The target was an HTH merR-type domain-containing protein from Streptomyces.

Target sequence: MAPNFPLMTASDAASLAGVRPGTIRNWRYLGYITPVASRTSRYPLYDIAEVLATCGRRGCTRELCAAAAAEHDLEDVLLRGMLVNAA

Starting antibody Fv, each chain numbered sequentially: VH: EVQLVESGGGLVQPGGSLRLSCAASGFTLQFSIMHWVRQAPGKGLEWIGEILFNSEITNVHEKFKDRFTISVDKAKNSAYLQMNSLRAEDTAVYYCTRTKLTRGSTDAMDVWGQGTLVTVSS VL: DIQLTQSPSSLSASVGDRVTITCRASESISLDGINYLQWYQQKPGKAPKLLIYAASNLESGVPSRFSGSGSGTDFTLTISSLQPEDFATYYCQQSRSDYTFGQGTKLEIK

Structure prediction before any mutation:
């Protein structure tokens, strides 16, 4: 069963990751992040866990990602992405 | 402890304007979609529109788009319904309600305010 | 808009009866195995209260005599043994495309 994590728009994800919304849209275009299926296609929604994982892999602002990971108990998700980035 | 409280209802003349407020307590609206739903006396429920609290993306039903606007104030943990060009048929109890913006199958309106009465009359 | 039609529009029943209320959607409100259908109870002068979400899931704190079933376009709310506090108006609501409520079913004491 999928965890019941918060969903966020590209704008919300950008604020969390410390990047511009255009960066989130480029991540989607390049296949680095995938929006969650939803009942509407008007605004793609992203799972916070996938945002944090992508943030780790892309080397985003660590302070914002680390704070959000701690808030949502997702430090392992962020750490795994950072390990991929370092390799 | 988790509550939504509407305010701002009252008597207004046709053509007038009114702003309704919906304040959340016991939780934050950051990961919520806020909805406004109205119920005319003796009638059923009618969805007006929604706003994603954090991103402020709105979706107002076509019936109301030209007269009603939904907004939020993140600092006050509140949502608002601005109603303009009011008509007698807008007389109703107005509820705010929320759905969680979470990865689940539910789009359930699980928290409702008590409602605020708007009466549009000469 | 997706239209929801409830049947019956009203009914009278006695305490202890089994009651079934139906909701029919004008098009399927099921997608990828998820039923975008909720049920609400509303008593006079009160806000609606969530009973059932995703067609068949009982909201926390709702008595187990309430149950929901269905998929596609046809959905059912069942109350297995009516209690005095169950006399109310019941609404179905779809969430697949925006939000639409059924017209309501008023359940009265016989």
């Amino acid at each position: 069963m999928a965890p019941n994590f918060p969903l966020m728009t590209a704008s919300d994800a950008a604020s969390l990751a410390g990047v511009r919304p255009g960066t989130i849209r480029n991540w989607r275009y390049l296949g680095y992040i995938t929006p969650v299926a939803s009942r509407t296609s008007r605004y793609p929604l992203y799972d916070i866990a996938e945002v944090l994982a992508t943030c780790g892999r892309r080397g985003c602002t660590r302070e914002l990602c680390a704070a959000a990971a701690a808030e949502h108990d997702l430090e392992d998700v962020l750490l795994r992405g950072m390990l991929v980035n370092a390799a | 402890e988790v509550q939504l409280v509407e305010s701002g209802g009252g008597l207004v003349q046709p053509g007038g304007s009114l702003r309704l407020s919906c304040a959340a307590s016991g939780f934050t609206l950051q990961f919520s979609i806020m909805h406004w739903v109205r119920q005319a006396p003796g009638k059923g429920l009618e969805w007006i529109g929604e706003i994603l609290f954090n991103s402020e993306i709105t979706n107002v039903h076509e019936k109301f788009k030209d007269r009603f606007t939904i907004s939020v104030d993140k600092a006050k943990n509140s949502a608002y319904l601005q109603m303009n060009s009011l008509r007698a048929e807008d007389t109703a109890v107005y509820y705010c309600t929320r759905t969680k913006l979470t990865r689940g199958s539910t789009d359930a309106m699980d928290v409702w305010g008590q409602g605020t009465l708007v009466t549009v009359s000469s | 808009d997706i239209q929801l039609t409830q049947s019956p529009s009203s009914l009278s029943a006695s305490v202890g009866d089994r009651v079934t209320i139906t909701c029919r959607a004008s098009e399927s409100i099921s997608l990828d195995g998820i039923n975008y259908l909720q049920w609400y109870q509303q008593k006079p002068g009160k806000a609606p209260k969530l009973l059932i979400y995703a067609a068949s899931n009982l909201e926390s704190g709702v008595p187990s005599r309430f149950s929901g079933s269905g998929s596609g376009t046809d959905f059912t709310l069942t109350i297995s043994s009516l209690q005095p506090e169950d006399f109310a108006t019941y609404y179905c609501q779809q969430s697949r495309s925006d939000y639409t409520f059924g017209q309501g079913t008023k359940l009265e004491i016989k």

Every structure and effect on binding reported here was computed, not measured.

The first mutant combined VH Asn59Lys and VH Gly104His. The starting design had no reliable pose, so neither old residue had assignable contacts. If both changes were made, the prediction ran, the Fv would bind better. His104 lay against target Met1, Ala2 and Asn4, hydrogen-bonding to the Ala2 backbone and, through its own backbone, to Asn4. Lys59 met target Arg42 despite their like charges. Either change could have helped, and this became the working design.

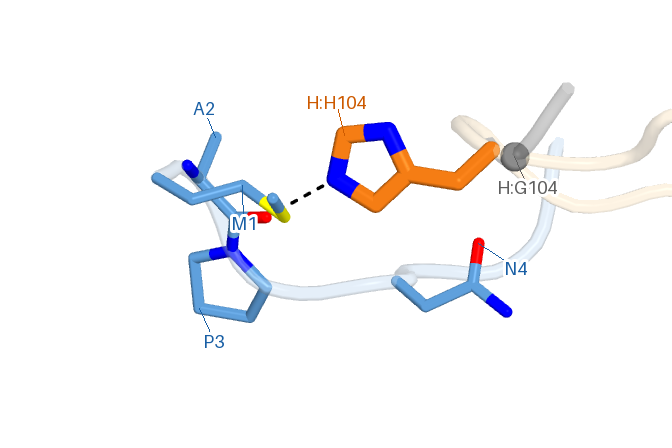
VH Gly104His near target Met1 to Asn4, with the old residue gray, the new orange and the target blue. In every panel, a dashed line is a polar contact in that particular model; the description keeps to bonds found in a majority of the models.

VH Asp107Pro and VL Arg96Leu replaced an aspartate salt-bridged to target Arg39 and an arginine that grazed it. What they produced was far weaker predicted binding, and they were dropped. No dependable pose emerged, possibly because the bridge was gone or proline distorted CDR-H3.

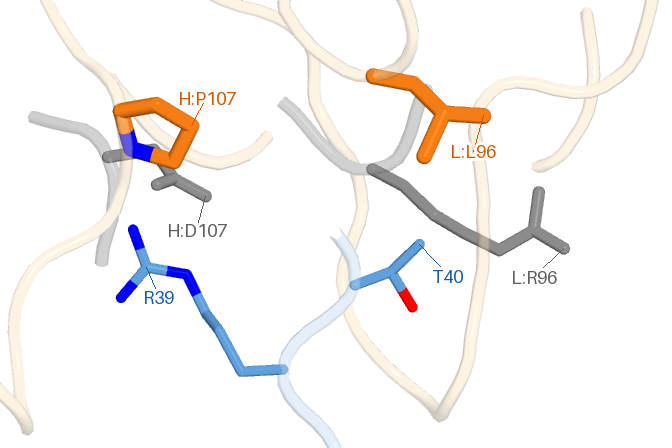
VH Asp107Pro and VL Arg96Leu, with target Arg39 and Thr40.

VH Thr106Ile and VL Asn57Gln altered two residues without consistent target contact. Next to the working design, this mutant was predicted to bind better, and it took over. Ile106 rested on target Arg39, perhaps covering its aliphatic stem, while Gln57 found no lasting partner. Elsewhere, VH Ser105 gained a hydrogen bond to target Asn4, while VH Phe31 and VL Tyr36 stopped packing against target Pro6 and Arg39, respectively.

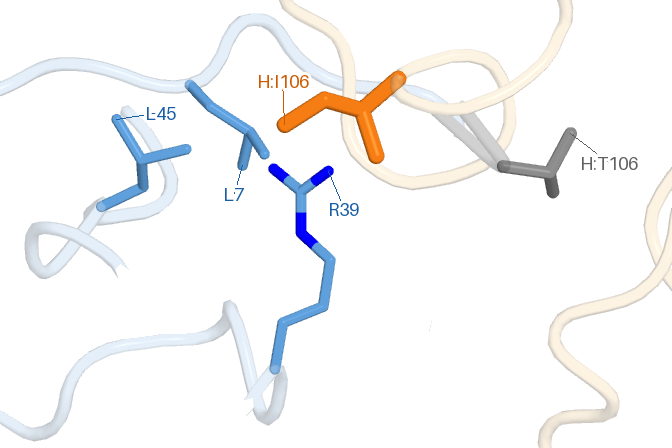
VH Thr106Ile by target Leu7, Arg39 and Leu45, with the old binder laid onto the new pose.

VH Ser105Gly and VL Tyr36His replaced side chains hydrogen-bonded to target Asn4 and Ser38, respectively. All told, the mutant bound more strongly in the model, and both changes were kept. Gly105 bonded to Asn4 through its backbone, whereas His36 made no regular contact. VH Arg103 reached target Leu7 and VL Leu31 reached target Ala37, but VH Asn54 lost its hydrogen bond to target Asp12 and VH Thr102 left target Phe5. Glycine's flexibility may have let the loop settle differently.

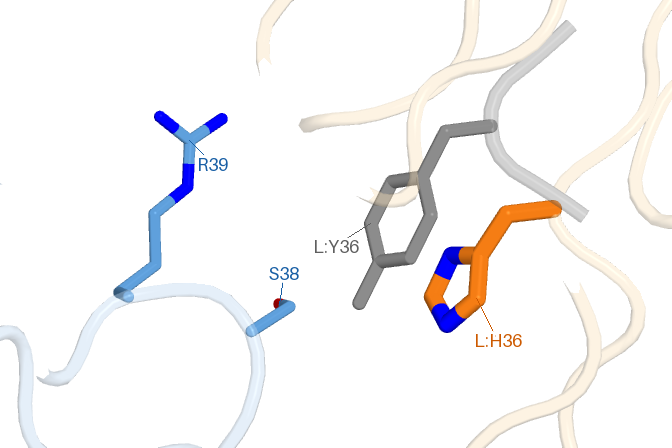
VL Tyr36His beside target Ser38 and Arg39.

VH Thr102Gly was paired with VH His104Thr. Thr102 had hydrogen-bonded to target Asn4 and touched Pro6, while His104 had covered target Met1, Ala2 and Asn4. Predicted binding, given these changes, dropped steeply, and neither was retained. The Fv could not be placed reliably, suggesting that the smaller residues loosened its hold on the target's N-terminus.

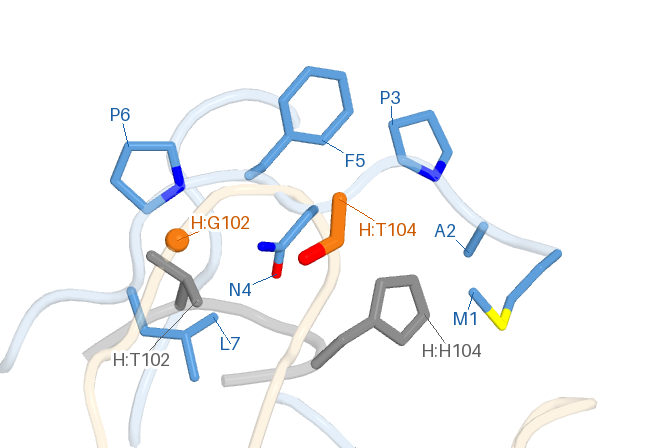
VH Thr102Gly and His104Thr, overlaid on the earlier pose along target Met1 to Leu7.

VH Thr102Arg and VH Arg103Tyr changed the same threonine and its neighbour. Arg103 had made backbone hydrogen bonds to target Asn4 and Phe5, contacted Leu7 and Val36, and salt-bridged Asp47. If made together, the changes were expected to leave binding far worse, so the working design stood. No convincing pose remained; tyrosine could not supply the charge, and arginine at 102 was perhaps too bulky.

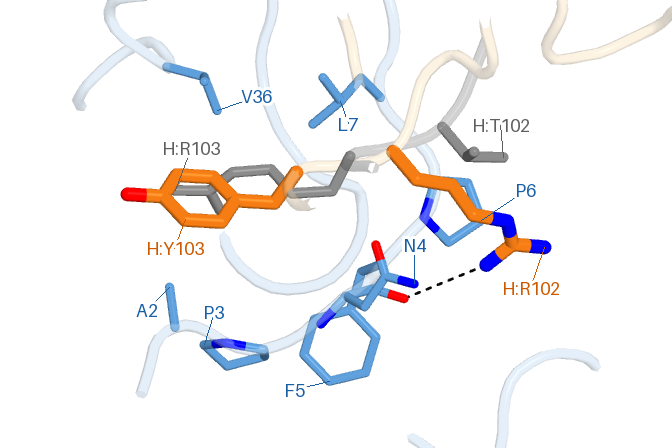
VH Thr102Arg and Arg103Tyr, with target Ala2 to Leu7 and Val36.

In CDR-H1 came VH Phe31Ser and VH Ile33Leu. Phe31 had no persistent contact, and Ile33 only brushed target Arg39 and Tyr43. What the pair produced was tighter computed binding, and it was carried forward. Ser31 was equally unengaged and Leu33 brushed the same residues, so the contacts did not explain the gain.

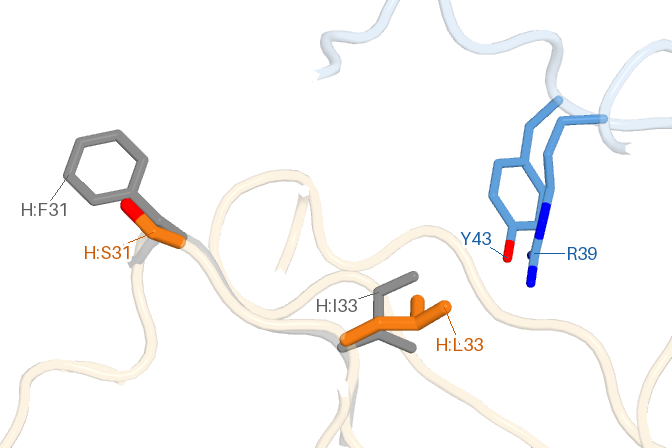
VH Phe31Ser and Ile33Leu, with target Arg39 and Tyr43.

VH Thr102Ala came with VL Asp32Glu. Thr102 now lay against target Asn4, Phe5 and Pro6, keeping its hydrogen bond, and Asp32 bonded to the backbone of target Ala37. Next to the working design, the mutant bound far worse in the prediction and was set aside. Its pose was uncertain; the missing hydroxyl or the longer acid could have broken a hydrogen bond.

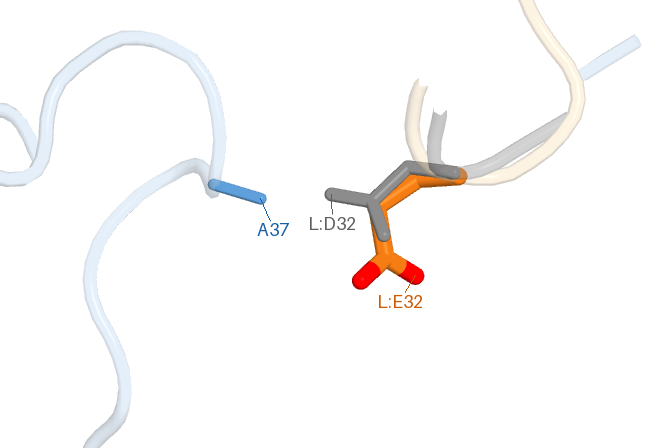
VL Asp32Glu at target Ala37, superposed on the earlier pose.

VH Arg103Thr and VH Gly105Ser replaced the arginine paired with target Asp47 and the glycine bonded to target Asn4. All told, the mutant was modelled as binding much more weakly and was not kept. It lacked a trustworthy pose. Serine had been compatible with a pose earlier, making loss of the arginine the likelier cause.

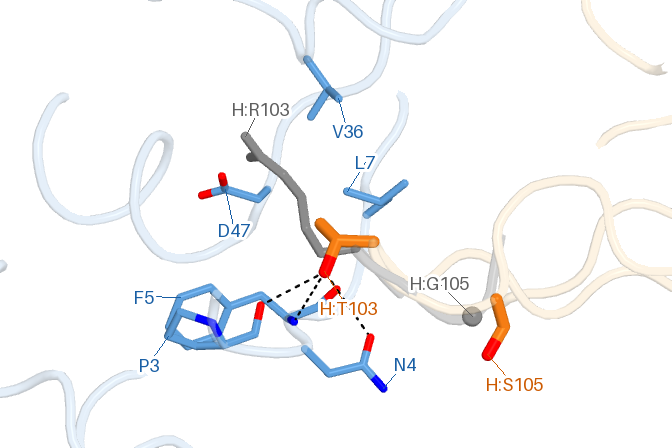
VH Arg103Thr and Gly105Ser among target Asn4, Phe5, Leu7, Val36 and Asp47.

VH Ile57Ser and VH Thr102His changed residues resting on target Tyr43 and on target Asn4 to Pro6, respectively. Computed binding, given both, fell sharply, and the mutant was discarded. Both new residues kept those neighbours, but the hydrogen bond from position 102 to Asn4 disappeared, as did VH Leu101's packing against target Leu7. Histidine may have crowded the loop, and serine offered Tyr43 less nonpolar surface.

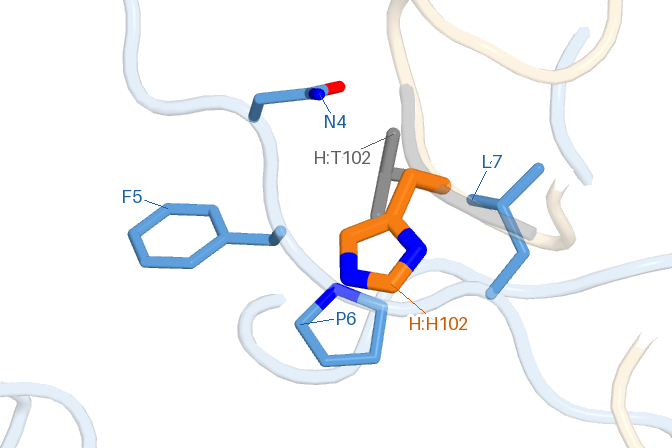
VH Thr102His against target Asn4 to Leu7.

VH Thr102Glu and VH Arg103Ile revisited the pair that held target Asn4 and Asp47. If these were introduced, the model indicated, the Fv would bind far worse, and they went no further. No pose was well supported, plausibly because adding an acid and removing a base suited the approach to Asp47 poorly.

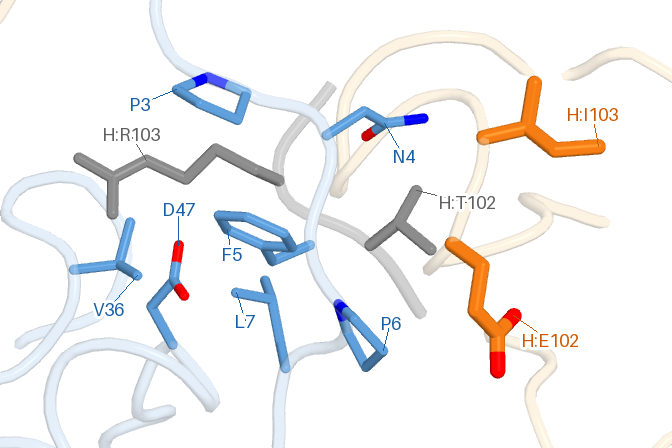
VH Thr102Glu and Arg103Ile, overlaid on the earlier pose with target Pro3 to Leu7, Val36 and Asp47.

VH Leu52Asn and VH Thr102Ile replaced a leucine lying on target Tyr43 and the threonine bonded to target Asn4. What they produced was much weaker predicted binding, leaving the working design unchanged. The pose was unresolved. Isoleucine kept threonine's branching without its hydroxyl, which may have mattered, as may a polar residue facing the Tyr43 ring.

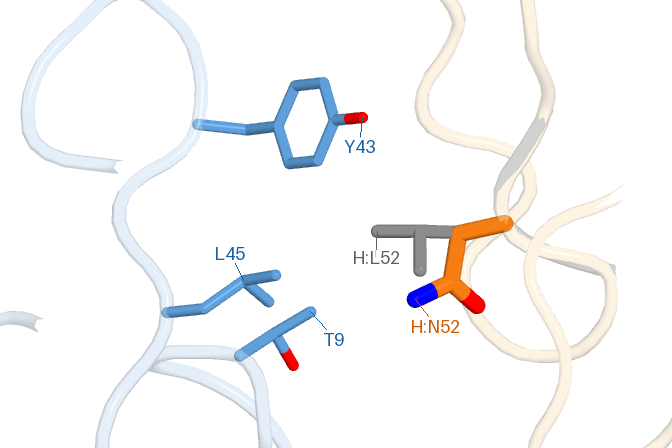
VH Leu52Asn near target Thr9, Tyr43 and Leu45, placed on the earlier pose.

VH Leu52Pro and VH Ile57Leu altered two CDR-H2 residues touching target Tyr43. Compared with the working design, the mutant was expected to bind far worse and was rejected. It could not be positioned with confidence. Proline may have bent the loop, though the reshaped side chain at 57 could also have contributed.

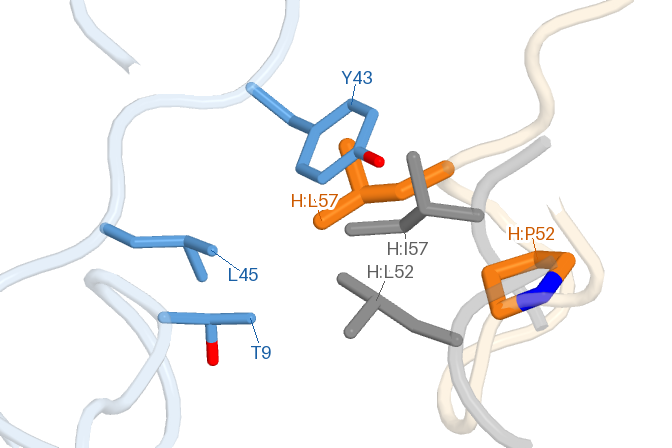
VH Leu52Pro and Ile57Leu by target Thr9, Tyr43 and Leu45, superposed on the earlier pose.

VH Thr102Arg returned alongside VH Arg103Thr, replacing the residues that lined target Asn4 to Leu7 and reached Asp47. All told, this mutant bound far more weakly in the model and was dropped. No firm pose appeared, consistent with losing both the threonine's hydrogen bond and the salt bridge. An arginine one place earlier apparently did not compensate.

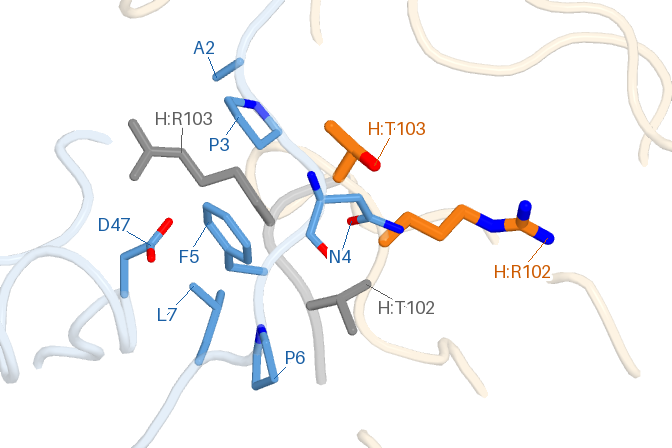
VH Thr102Arg and Arg103Thr, laid onto the earlier pose with target Ala2 to Leu7 and Asp47.

VH Leu52Thr was combined with VH Leu101Phe. Leu52 had touched target Tyr43, while Leu101 had nestled against target Leu7, their backbones hydrogen-bonded. Predicted binding, given the pair, declined greatly, and neither change was adopted. No credible pose was found. Phenylalanine might have disrupted the backbone pairing, or threonine covered Tyr43 too poorly.

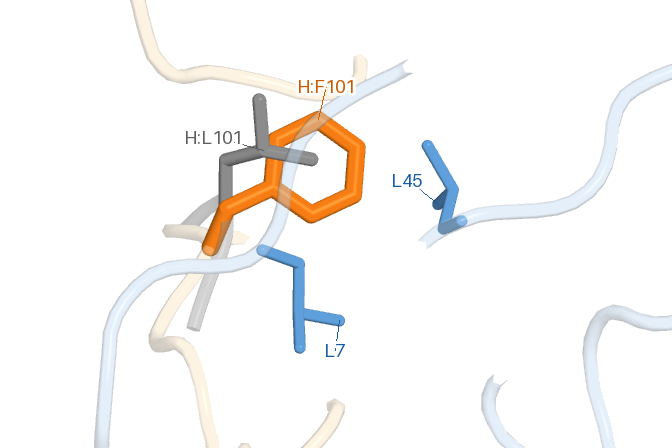
VH Leu101Phe beside target Leu7 and Leu45, overlaid on the earlier pose.

VH Ile106Met and VL Leu31Phe replaced an isoleucine contacting target Leu7 and Arg39 and a leucine contacting target Ala37 and Ser38. If both were made, the Fv was predicted to bind far worse, so they were not kept. Met106 held its partners and added target Leu45, but Phe31 retained only Ala37. VH Leu101 also reached Leu45, and VH Arg103 traded target Leu7 for Ala2. These modest shifts did not clearly explain so large a loss.

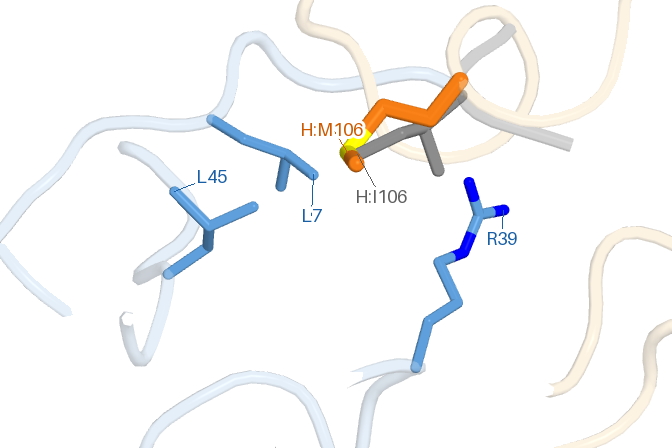
VH Ile106Met among target Leu7, Arg39 and Leu45.

The best design overall carried VH Phe31Ser, Ile33Leu, Asn59Lys, Gly104His, Ser105Gly and Thr106Ile, with VL Tyr36His and Asn57Gln. It had a confidently modelled interface and was predicted to bind far better than the start.

Final sequences: VH: EVQLVESGGGLVQPGGSLRLSCAASGFTLQSSLMHWVRQAPGKGLEWIGEILFNSEITKVHEKFKDRFTISVDKAKNSAYLQMNSLRAEDTAVYYCTRTKLTRHGIDAMDVWGQGTLVTVSS VL: DIQLTQSPSSLSASVGDRVTITCRASESISLDGINHLQWYQQKPGKAPKLLIYAASQLESGVPSRFSGSGSGTDFTLTISSLQPEDFATYYCQQSRSDYTFGQGTKLEIK

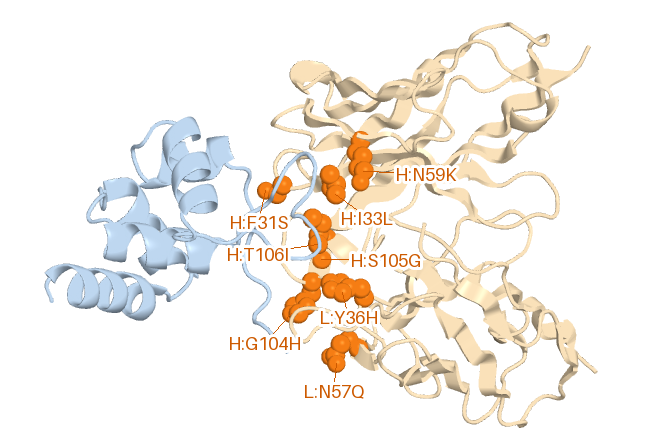
The final complex, with the target pale blue, the binder pale orange and side chains differing from the start as orange spheres.

The predictions favored a CDR-H3 running along target Met1 to Leu7, secured by backbone hydrogen bonds. On VH, that meant leucine at 101, a small hydroxyl-bearing threonine at 102 for target Asn4, arginine at 103 for target Asp47, histidine at 104, glycine at 105 and a branched, nonpolar isoleucine at 106. At a second patch, they favored aliphatic VH Leu52 and Ile57 on target Tyr43, with acidic VH Glu50 and hydrogen-bonding VL Tyr99 holding target Arg39. VL Leu31 and Asp32 engaged target Ala37, and VL Gln57 ultimately touched target Met1.

The predictions argued against replacing VH Thr102, Arg103 or Leu52, putting proline in the contact loops, or enlarging the contacting leucines to phenylalanine. Because changes always came in pairs, each preference for a single residue remained an inference.